Designing a minibinder for a Paenibacillus BsuPI domain protein

The target is an intracellular proteinase inhibitor BsuPI domain-containing protein from Paenibacillus, possibly just one domain of it.

Target sequence: MVTTFLSTEQHKDYVTLQFGIHNVAGEDLVISYSSQPYDFIVTDEVGKEVYRWSLNKLFTAEVVERTLNNDEKMSYEERWSFQDHEDKQVPRGKYKIEVIFLIHLPELIEPQSPQYLSISSEVSTNIDK

The site includes the target's strand residues Ser32 to Ser34, Arg52 and Glu62 to Thr67, along with loop residues Ala61, Leu102 to His104, Glu110 and Gln112 to Tyr116. The binder has 63 residues, and its first strand pairs with the target's backbone at Ala61, Val63 and Glu65.

Starting binder: RERRYRLYPLDPIYLEAYDKNGKKYYLLLARAYLEDDDGNRYYVYYVEYYTEDGRIFVRYLKR

Nobody has measured binding here: every structure and outcome comes from computer modelling. Each mutant is made from, and compared with, the best binder so far, called the working design. Replacements are always in the binder.

1. What does Tyr60→Trp do? Tyr60, in the fifth strand, hydrogen-bonds to target Ser32 and lies against Ser32 and Val63. Prediction: affinity is about unchanged, and the working design stays. Tryptophan keeps only the Val63 contact, suggesting that the tyrosine's hydrogen bond is dispensable.

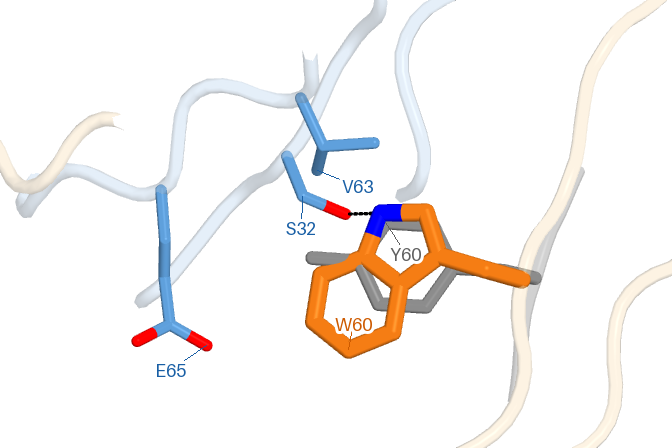
Tyr60→Trp beside target Ser32, Val63 and Glu65, with the old side chain gray, the new one orange and target residues blue. Dashes in these pictures mark polar contacts in a single prediction; the description keeps to bonds found in a majority of the models.

2. How do Arg4→Glu, Arg59→Glu and Tyr60→Phe fare together? Arg4 forms a salt bridge with target Glu62 and touches Val64, Arg59 hydrogen-bonds to the target's Leu108 backbone, and Tyr60 meets target Ser32 and Val63. Prediction: the mutant scores below the working design. No reliable binding arrangement emerges. Glu4 might repel Glu62, but the three effects cannot be separated.

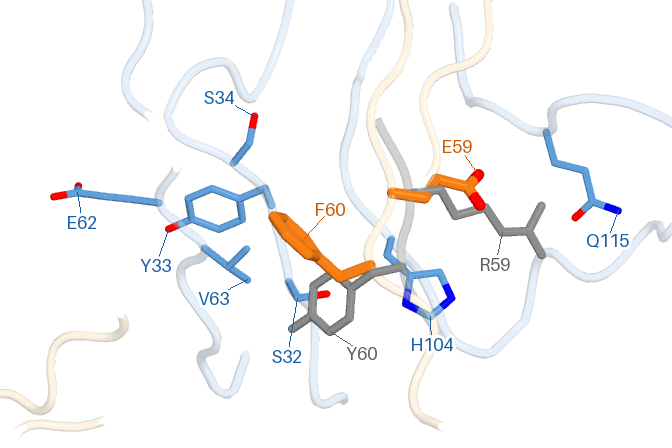
Arg59→Glu and Tyr60→Phe, overlaid on the earlier pose, near target Ser32, Val63 and His104.

3. What follows from Arg55→Tyr? This loop arginine touches target Ile41 and pairs with Glu98, but sits near the like-charged Arg52. Prediction: affinity holds level, so the replacement is not kept. Tyrosine hydrogen-bonds to target Arg52 and contacts Asp39, Ile41, Ile100 and Leu102, while binder Arg59 gains target His104. New packing and relief of repulsion may just offset the lost salt bridge.

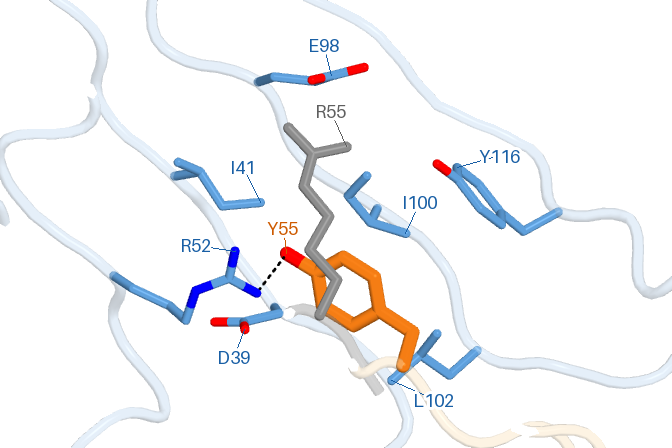
Arg55→Tyr among target Asp39, Ile41, Arg52, Glu98, Ile100 and Leu102.

4. What about Glu2→Ile, Arg4→Met and Asp19→Pro? In the first strand, Glu2 rests on target Val64 and Arg66, and Arg4 meets Glu62 and Val64. Asp19, in the second, grazes target Gln112 and Ser113. Prediction: affinity falls. The model cannot place this mutant with confidence. Losing charged partners could matter, as could putting proline, which lacks a backbone NH, into a strand.

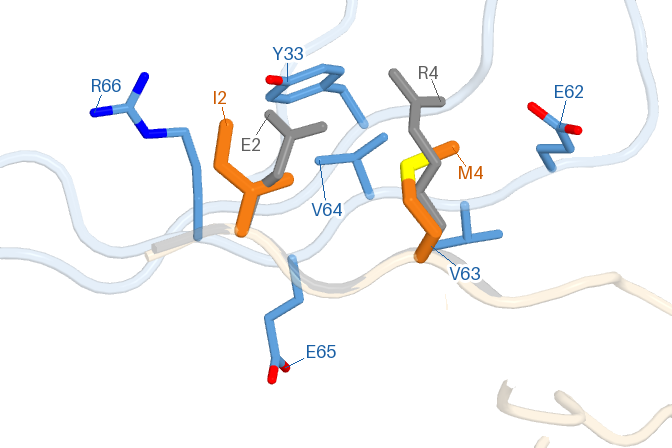
Arg4→Met and Glu2→Ile near target Glu62, Val64 and Arg66.

5. What is the effect of Arg3→Leu, Tyr5→Phe and Phe57→Leu? Arg3 and Tyr5 make backbone hydrogen bonds with target Glu65 and Val63, respectively, and Tyr5 also leans on Val63. Phe57, in the fifth strand, contacts target Leu102 and Tyr116. Prediction: the working design scores above this mutant. Its placement is uncertain, and no single replacement can be blamed.

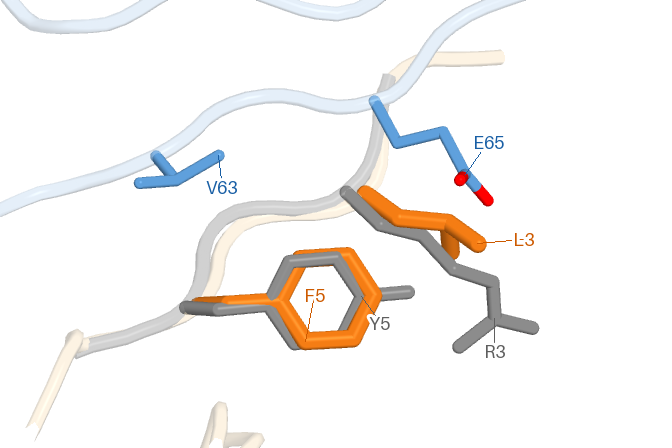
Tyr5→Phe and Arg3→Leu beside target Val63 and Glu65.

6. What happens with Phe57→Tyr? The phenylalanine ring lies against target Leu102 and Tyr116. Prediction: affinity barely moves, and the working design stands. Tyrosine keeps Leu102 but loses Tyr116. The added hydroxyl seems to bring nothing useful to this largely nonpolar patch.

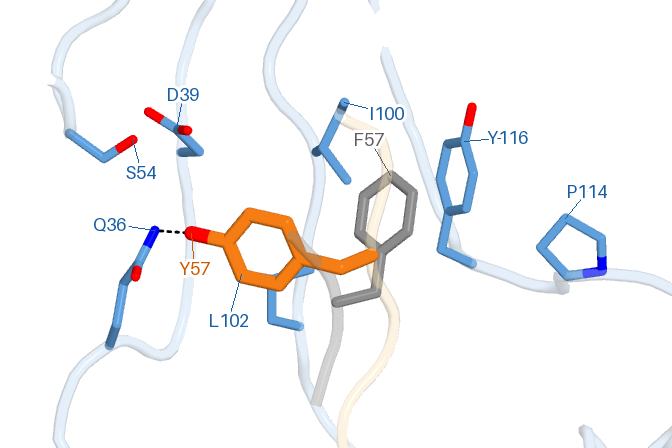
Phe57→Tyr near target Leu102, Pro114 and Tyr116.

7. How does Glu2→Lys fare? Glu2 lies along target Val64 and Arg66. Prediction: affinity falls. No dependable complex is found. The replacement puts a positive charge beside Arg66, so repulsion is a plausible cause.

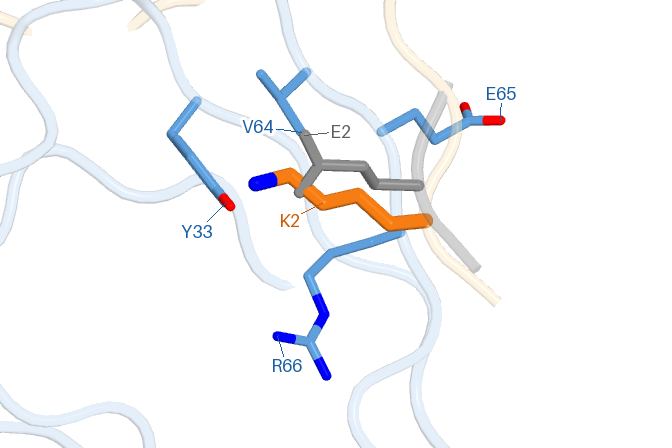
Glu2→Lys near target Val64, Glu65 and Arg66.

8. What comes of Arg1→Ser, Arg59→Tyr and Tyr60→Trp? Arg1 brushes target Glu65 to Thr67, Arg59 bonds to the target's Leu108 backbone, and Tyr60 meets target Ser32 and Val63. Prediction: affinity rises, and this mutant becomes the working design. Ser1 remains in light contact, Tyr59 rests on target His104, and Trp60 covers target Ser32 and Val63 to Glu65. Binder Val58 gains a backbone hydrogen bond to target Ser32 and packing with Tyr33, while binder Arg55 reaches target Leu102. The fifth strand appears better seated. Trp60 alone was neutral, so the gain probably needs at least one of the other replacements.

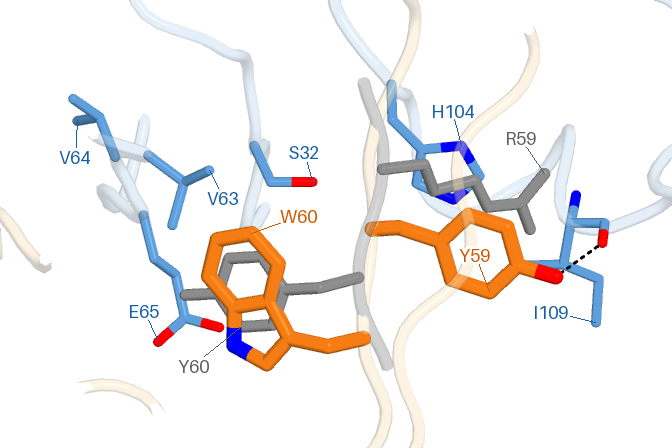
Tyr60→Trp and Arg59→Tyr, with the old binder overlaid on the new pose, near target Ser32, Val63 to Glu65 and His104.

9. What do Asp53→Ser, Phe57→Leu and Trp60→Phe do? Loop residue Asp53 forms a salt bridge with target Arg52. Phe57 now touches target Leu102, Pro114 and Tyr116, and Trp60 spans target Ser32 and Val63 to Glu65. Prediction: this combination scores below the working design. It finds no convincing position on the target. The lost salt bridge or the smaller ring at 60 could contribute, though neither is tested alone.

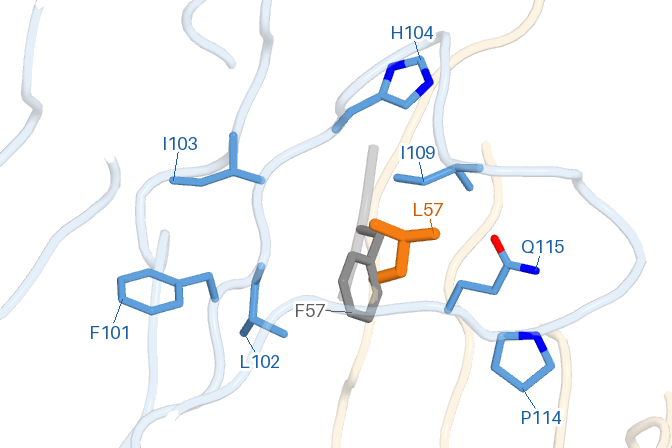
Phe57→Leu near target Leu102, Ile103 and Pro114.

10. And Phe57→Leu by itself? Phe57 sits against target Leu102, Pro114 and Tyr116. Prediction: affinity rises, making this the working design. Leucine keeps all three contacts and adds target Ile103, while binder Tyr25 gains target Ser113. A branched side chain probably fits this hydrophobic patch better than a flat ring. The loss in mutant 9 therefore points to its other replacements, alone or in combination with leucine.

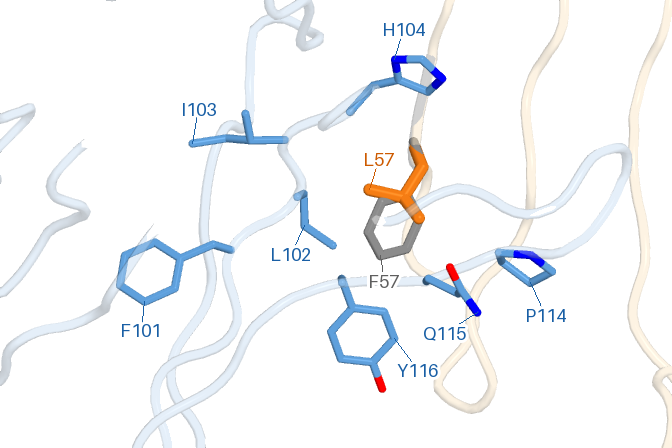
Phe57→Leu among target Leu102, Ile103, Pro114 and Tyr116.

11. What does Arg6→Met bring? Arg6, in the first strand, only skims target Ala61 and Glu62. Prediction: affinity rises sharply, and the mutant takes over as the working design. Methionine settles against both residues. Its flexible, nonpolar chain likely covers Ala61 and the carbon stem of Glu62 without the cost of shielding a charge from water.

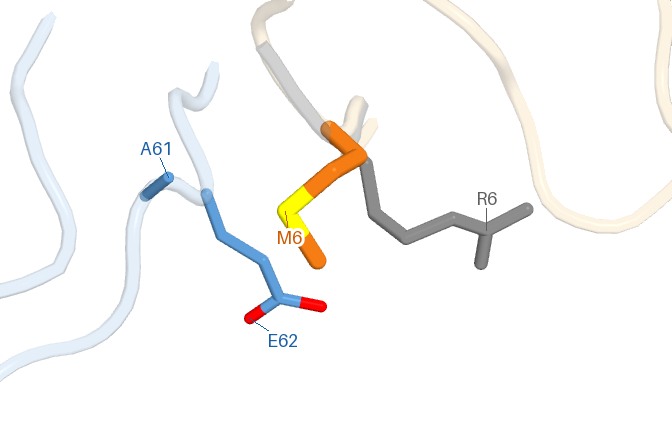
Arg6→Met beside target Ala61 and Glu62.

12. What is the outcome of Thr51→Asp? This loop threonine has no consistent contact with the target. Prediction: affinity falls. Aspartate does gain a hydrogen bond to target Tyr116, so the contacts do not explain the loss. The charge may be costly to bury, or it may unsettle the binder's loop.

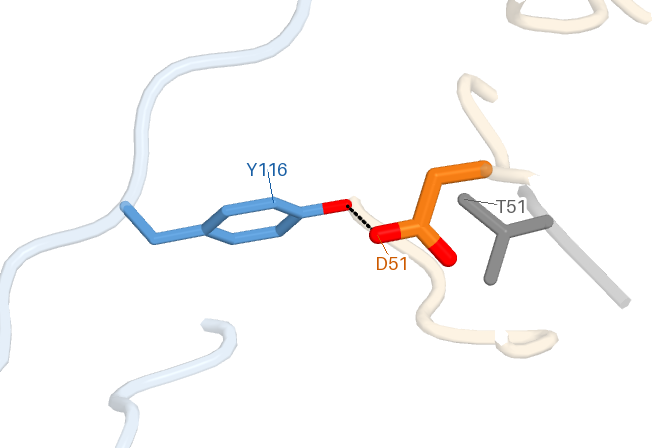
Thr51→Asp beside target Tyr116.

13. How does Tyr46→Leu compare? Tyr46, in the fourth strand, just reaches target Val63. Prediction: the mutant scores below the working design. Leucine makes no lasting target contact. Binder Leu7 gains target Val63, but binder Trp60 loses target Val64, hinting that the tyrosine ring helps position its neighbours.

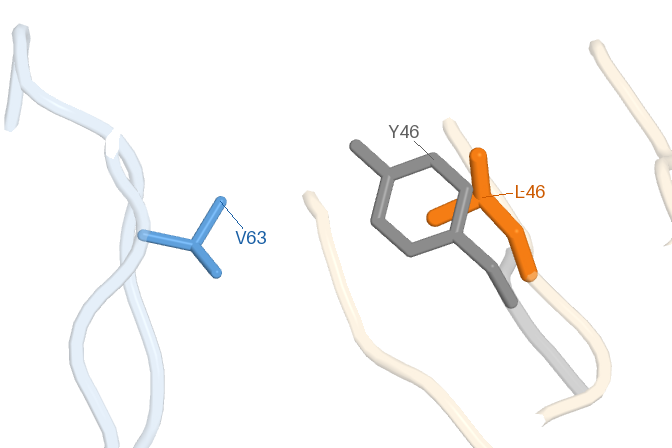
Tyr46→Leu near target Val63.

14. What results from Asp53→Asn, Arg55→Tyr and Ile56→Arg? All three old residues touch lightly: Asp53 at target Arg52, and Arg55 and Ile56 at target Leu102. Prediction: affinity falls. Asn53 grazes target Tyr116, and Arg56 grazes target Ser34 and Leu102. Tyr55 hydrogen-bonds to target Asp39 and Arg52 and packs against Asp39, Ile100 and Leu102. Tyrosine was neutral in an earlier background, so the other replacements are suspects, but none is isolated.

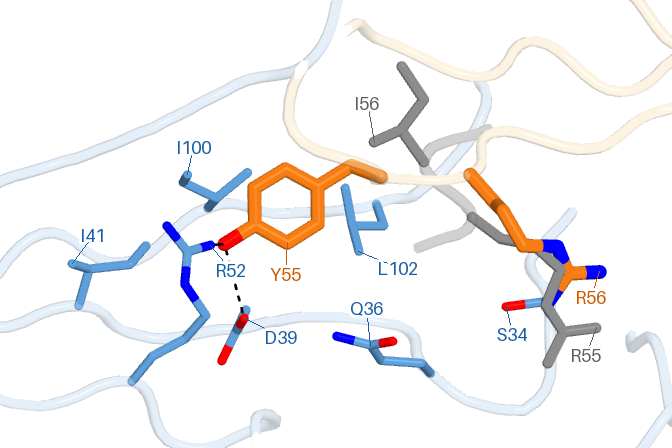
Arg55→Tyr and Ile56→Arg near target Ser34, Asp39, Arg52, Ile100 and Leu102.

15. What about Lys20→Ala, Thr51→Asp and Arg55→Tyr, all in loops? Lys20 brushes target Glu110, Thr51 has no regular partner, and Arg55 brushes target Leu102. Prediction: the working design scores above the mutant. The binder shifts, with Ala20 out of steady contact, Asp51 salt-bridged to target Arg52, and Tyr55 against target Arg52 and Leu55. Binder Leu34 gains target Val63 and binder Tyr49 gains target Pro111. However, binder Tyr25 loses its hold on target Gln112 and Ser113, and binder Leu57 leaves target Leu102. These losses may outweigh the gains, and Asp51 was already unfavorable alone.

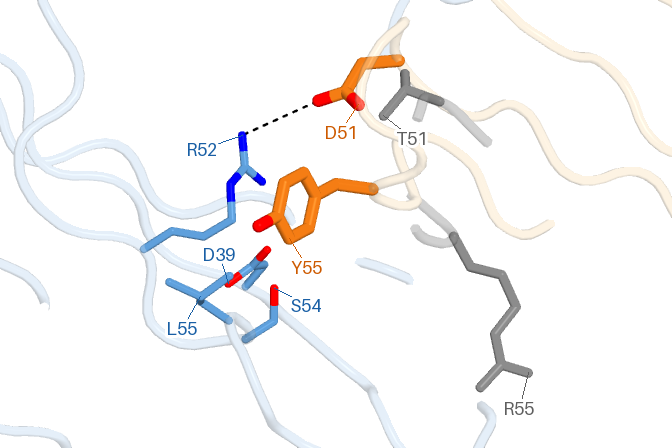
Arg55→Tyr and Thr51→Asp, with the old binder overlaid on the new pose, near target Asp39, Arg52 and Leu55.

16. What does Leu34→Phe do? Binder Leu34, in the third strand, makes glancing contact with target Val63. Prediction: affinity falls steeply. The model offers no trustworthy arrangement. The ring may be the wrong shape for the space beside Val63.

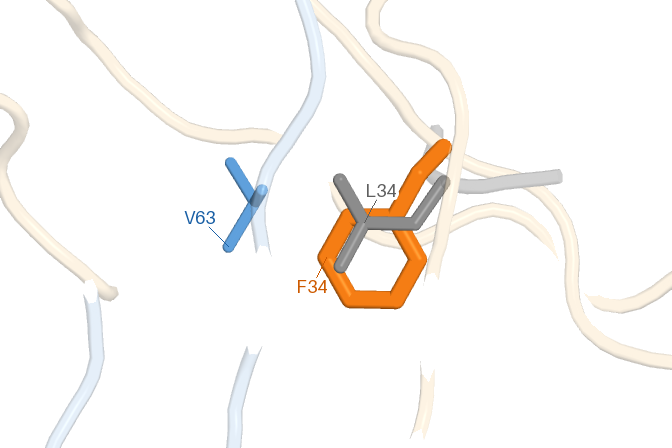
Leu34→Phe near target Val63.

17. And the smaller replacement Leu34→Val? The starting point is the same light touch on target Val63. Prediction: this mutant scores far below the working design. Valine still grazes Val63, so the contacts leave the loss unexplained. With larger and smaller residues both disfavored, leucine's particular shape may support the binder's own packing.

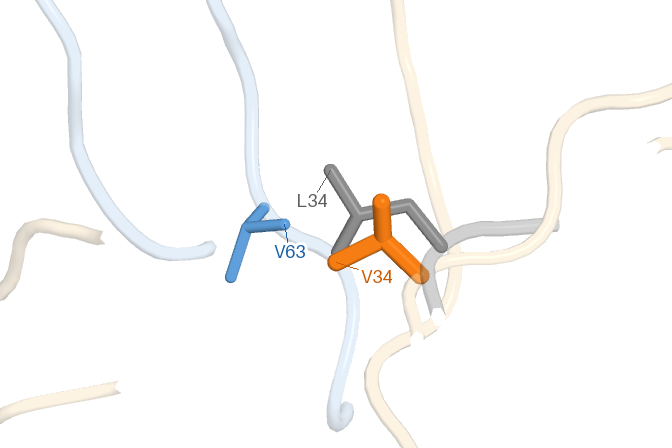
Leu34→Val near target Val63.

18. What follows from Arg55→Met? Arg55 sits at the edge of target Leu102. Prediction: affinity falls. Methionine only skims target Ser34 and Leu102. Binder Ile56 gains target Tyr116, while binder Tyr25 loses target Ser113. Since tyrosine was tolerated earlier, the position may suit a polar tip more than it needs a charge.

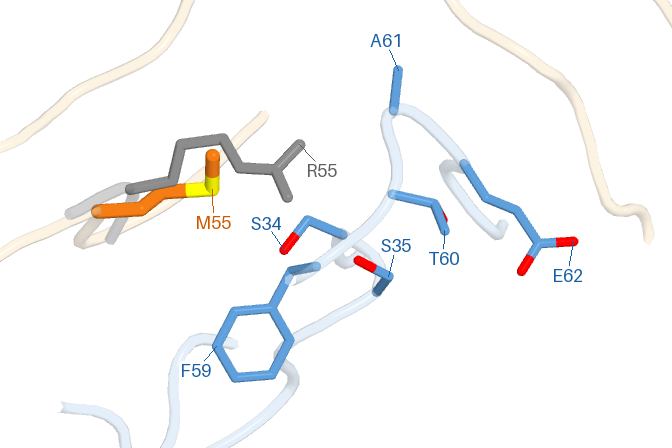
Arg55→Met with target Ser34, Ser35 and Phe59 to Glu62.

19. How does Tyr49→Val fare? Tyr49, in the fourth strand, lies against target Pro114. Prediction: affinity falls a long way. The binder's position becomes uncertain. Aromatic rings stack well on proline, and valine is probably too short to supply that surface.

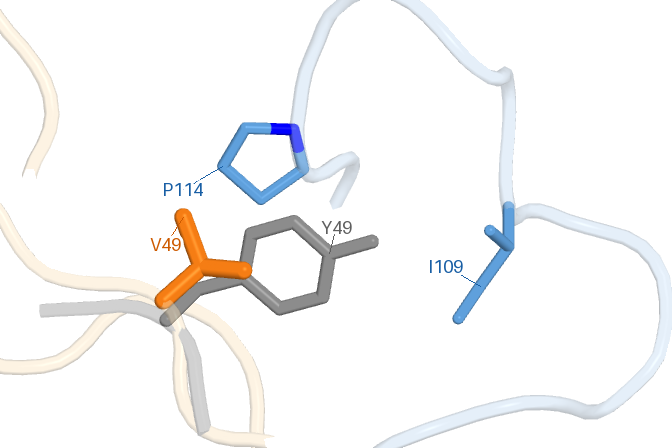
Tyr49→Val, overlaid on the earlier pose, near target Ile109 and Pro114.

The best design overall is mutant 11, carrying Arg1→Ser, Arg6→Met, Phe57→Leu, Arg59→Tyr and Tyr60→Trp. Its predicted affinity is far above that of the starting binder, and its interface is modelled with confidence.

Final binder: SERRYMLYPLDPIYLEAYDKNGKKYYLLLARAYLEDDDGNRYYVYYVEYYTEDGRILVYWLKR

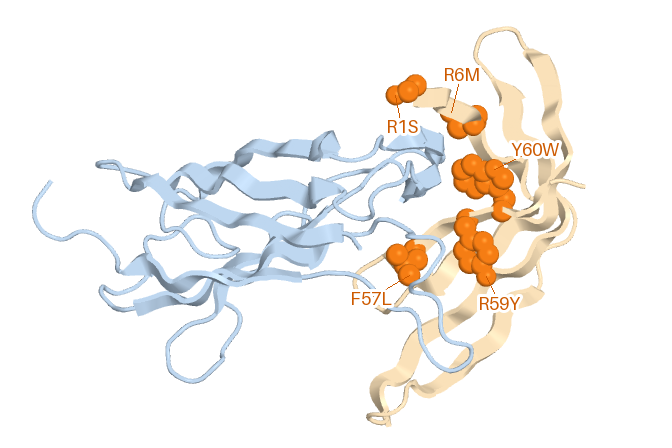
The final complex, with the target pale blue, the binder pale orange and side chains that differ from the start as orange spheres.

What does this target want? The predictions favor a paired strand backed by well-fitted nonpolar and aromatic side chains. Binder positions 1, 3, 5 and 7 make backbone hydrogen bonds with target Thr67, Glu65, Val63 and Ala61. Between them, methionine at 6 covers target Ala61 and Glu62, and glutamate at 2 suits target Arg66 better than lysine does.

At the target's loops, the predictions favor leucine at binder position 57 against Leu102, Ile103, Pro114 and Tyr116, and a ring at 49 against Pro114. Binder Tyr25 adds a hydrogen bond to the target's Gln112 backbone. Binder Tyr59 on target His104 and binder Trp60 across target Ser32 and Val63 to Glu65 are supported only as a group with Ser1. Beside them, binder Val58 holds target Ser32 to Ser34.

The predictions argue against lysine at binder position 2, aspartate at 51, methionine at 55 and valine at 49. They also favor keeping binder Leu34 and Tyr46, although both touch the target only lightly. Extra contacts from the binder loop spanning 51 to 55 bring no predicted gain in any mutant tried.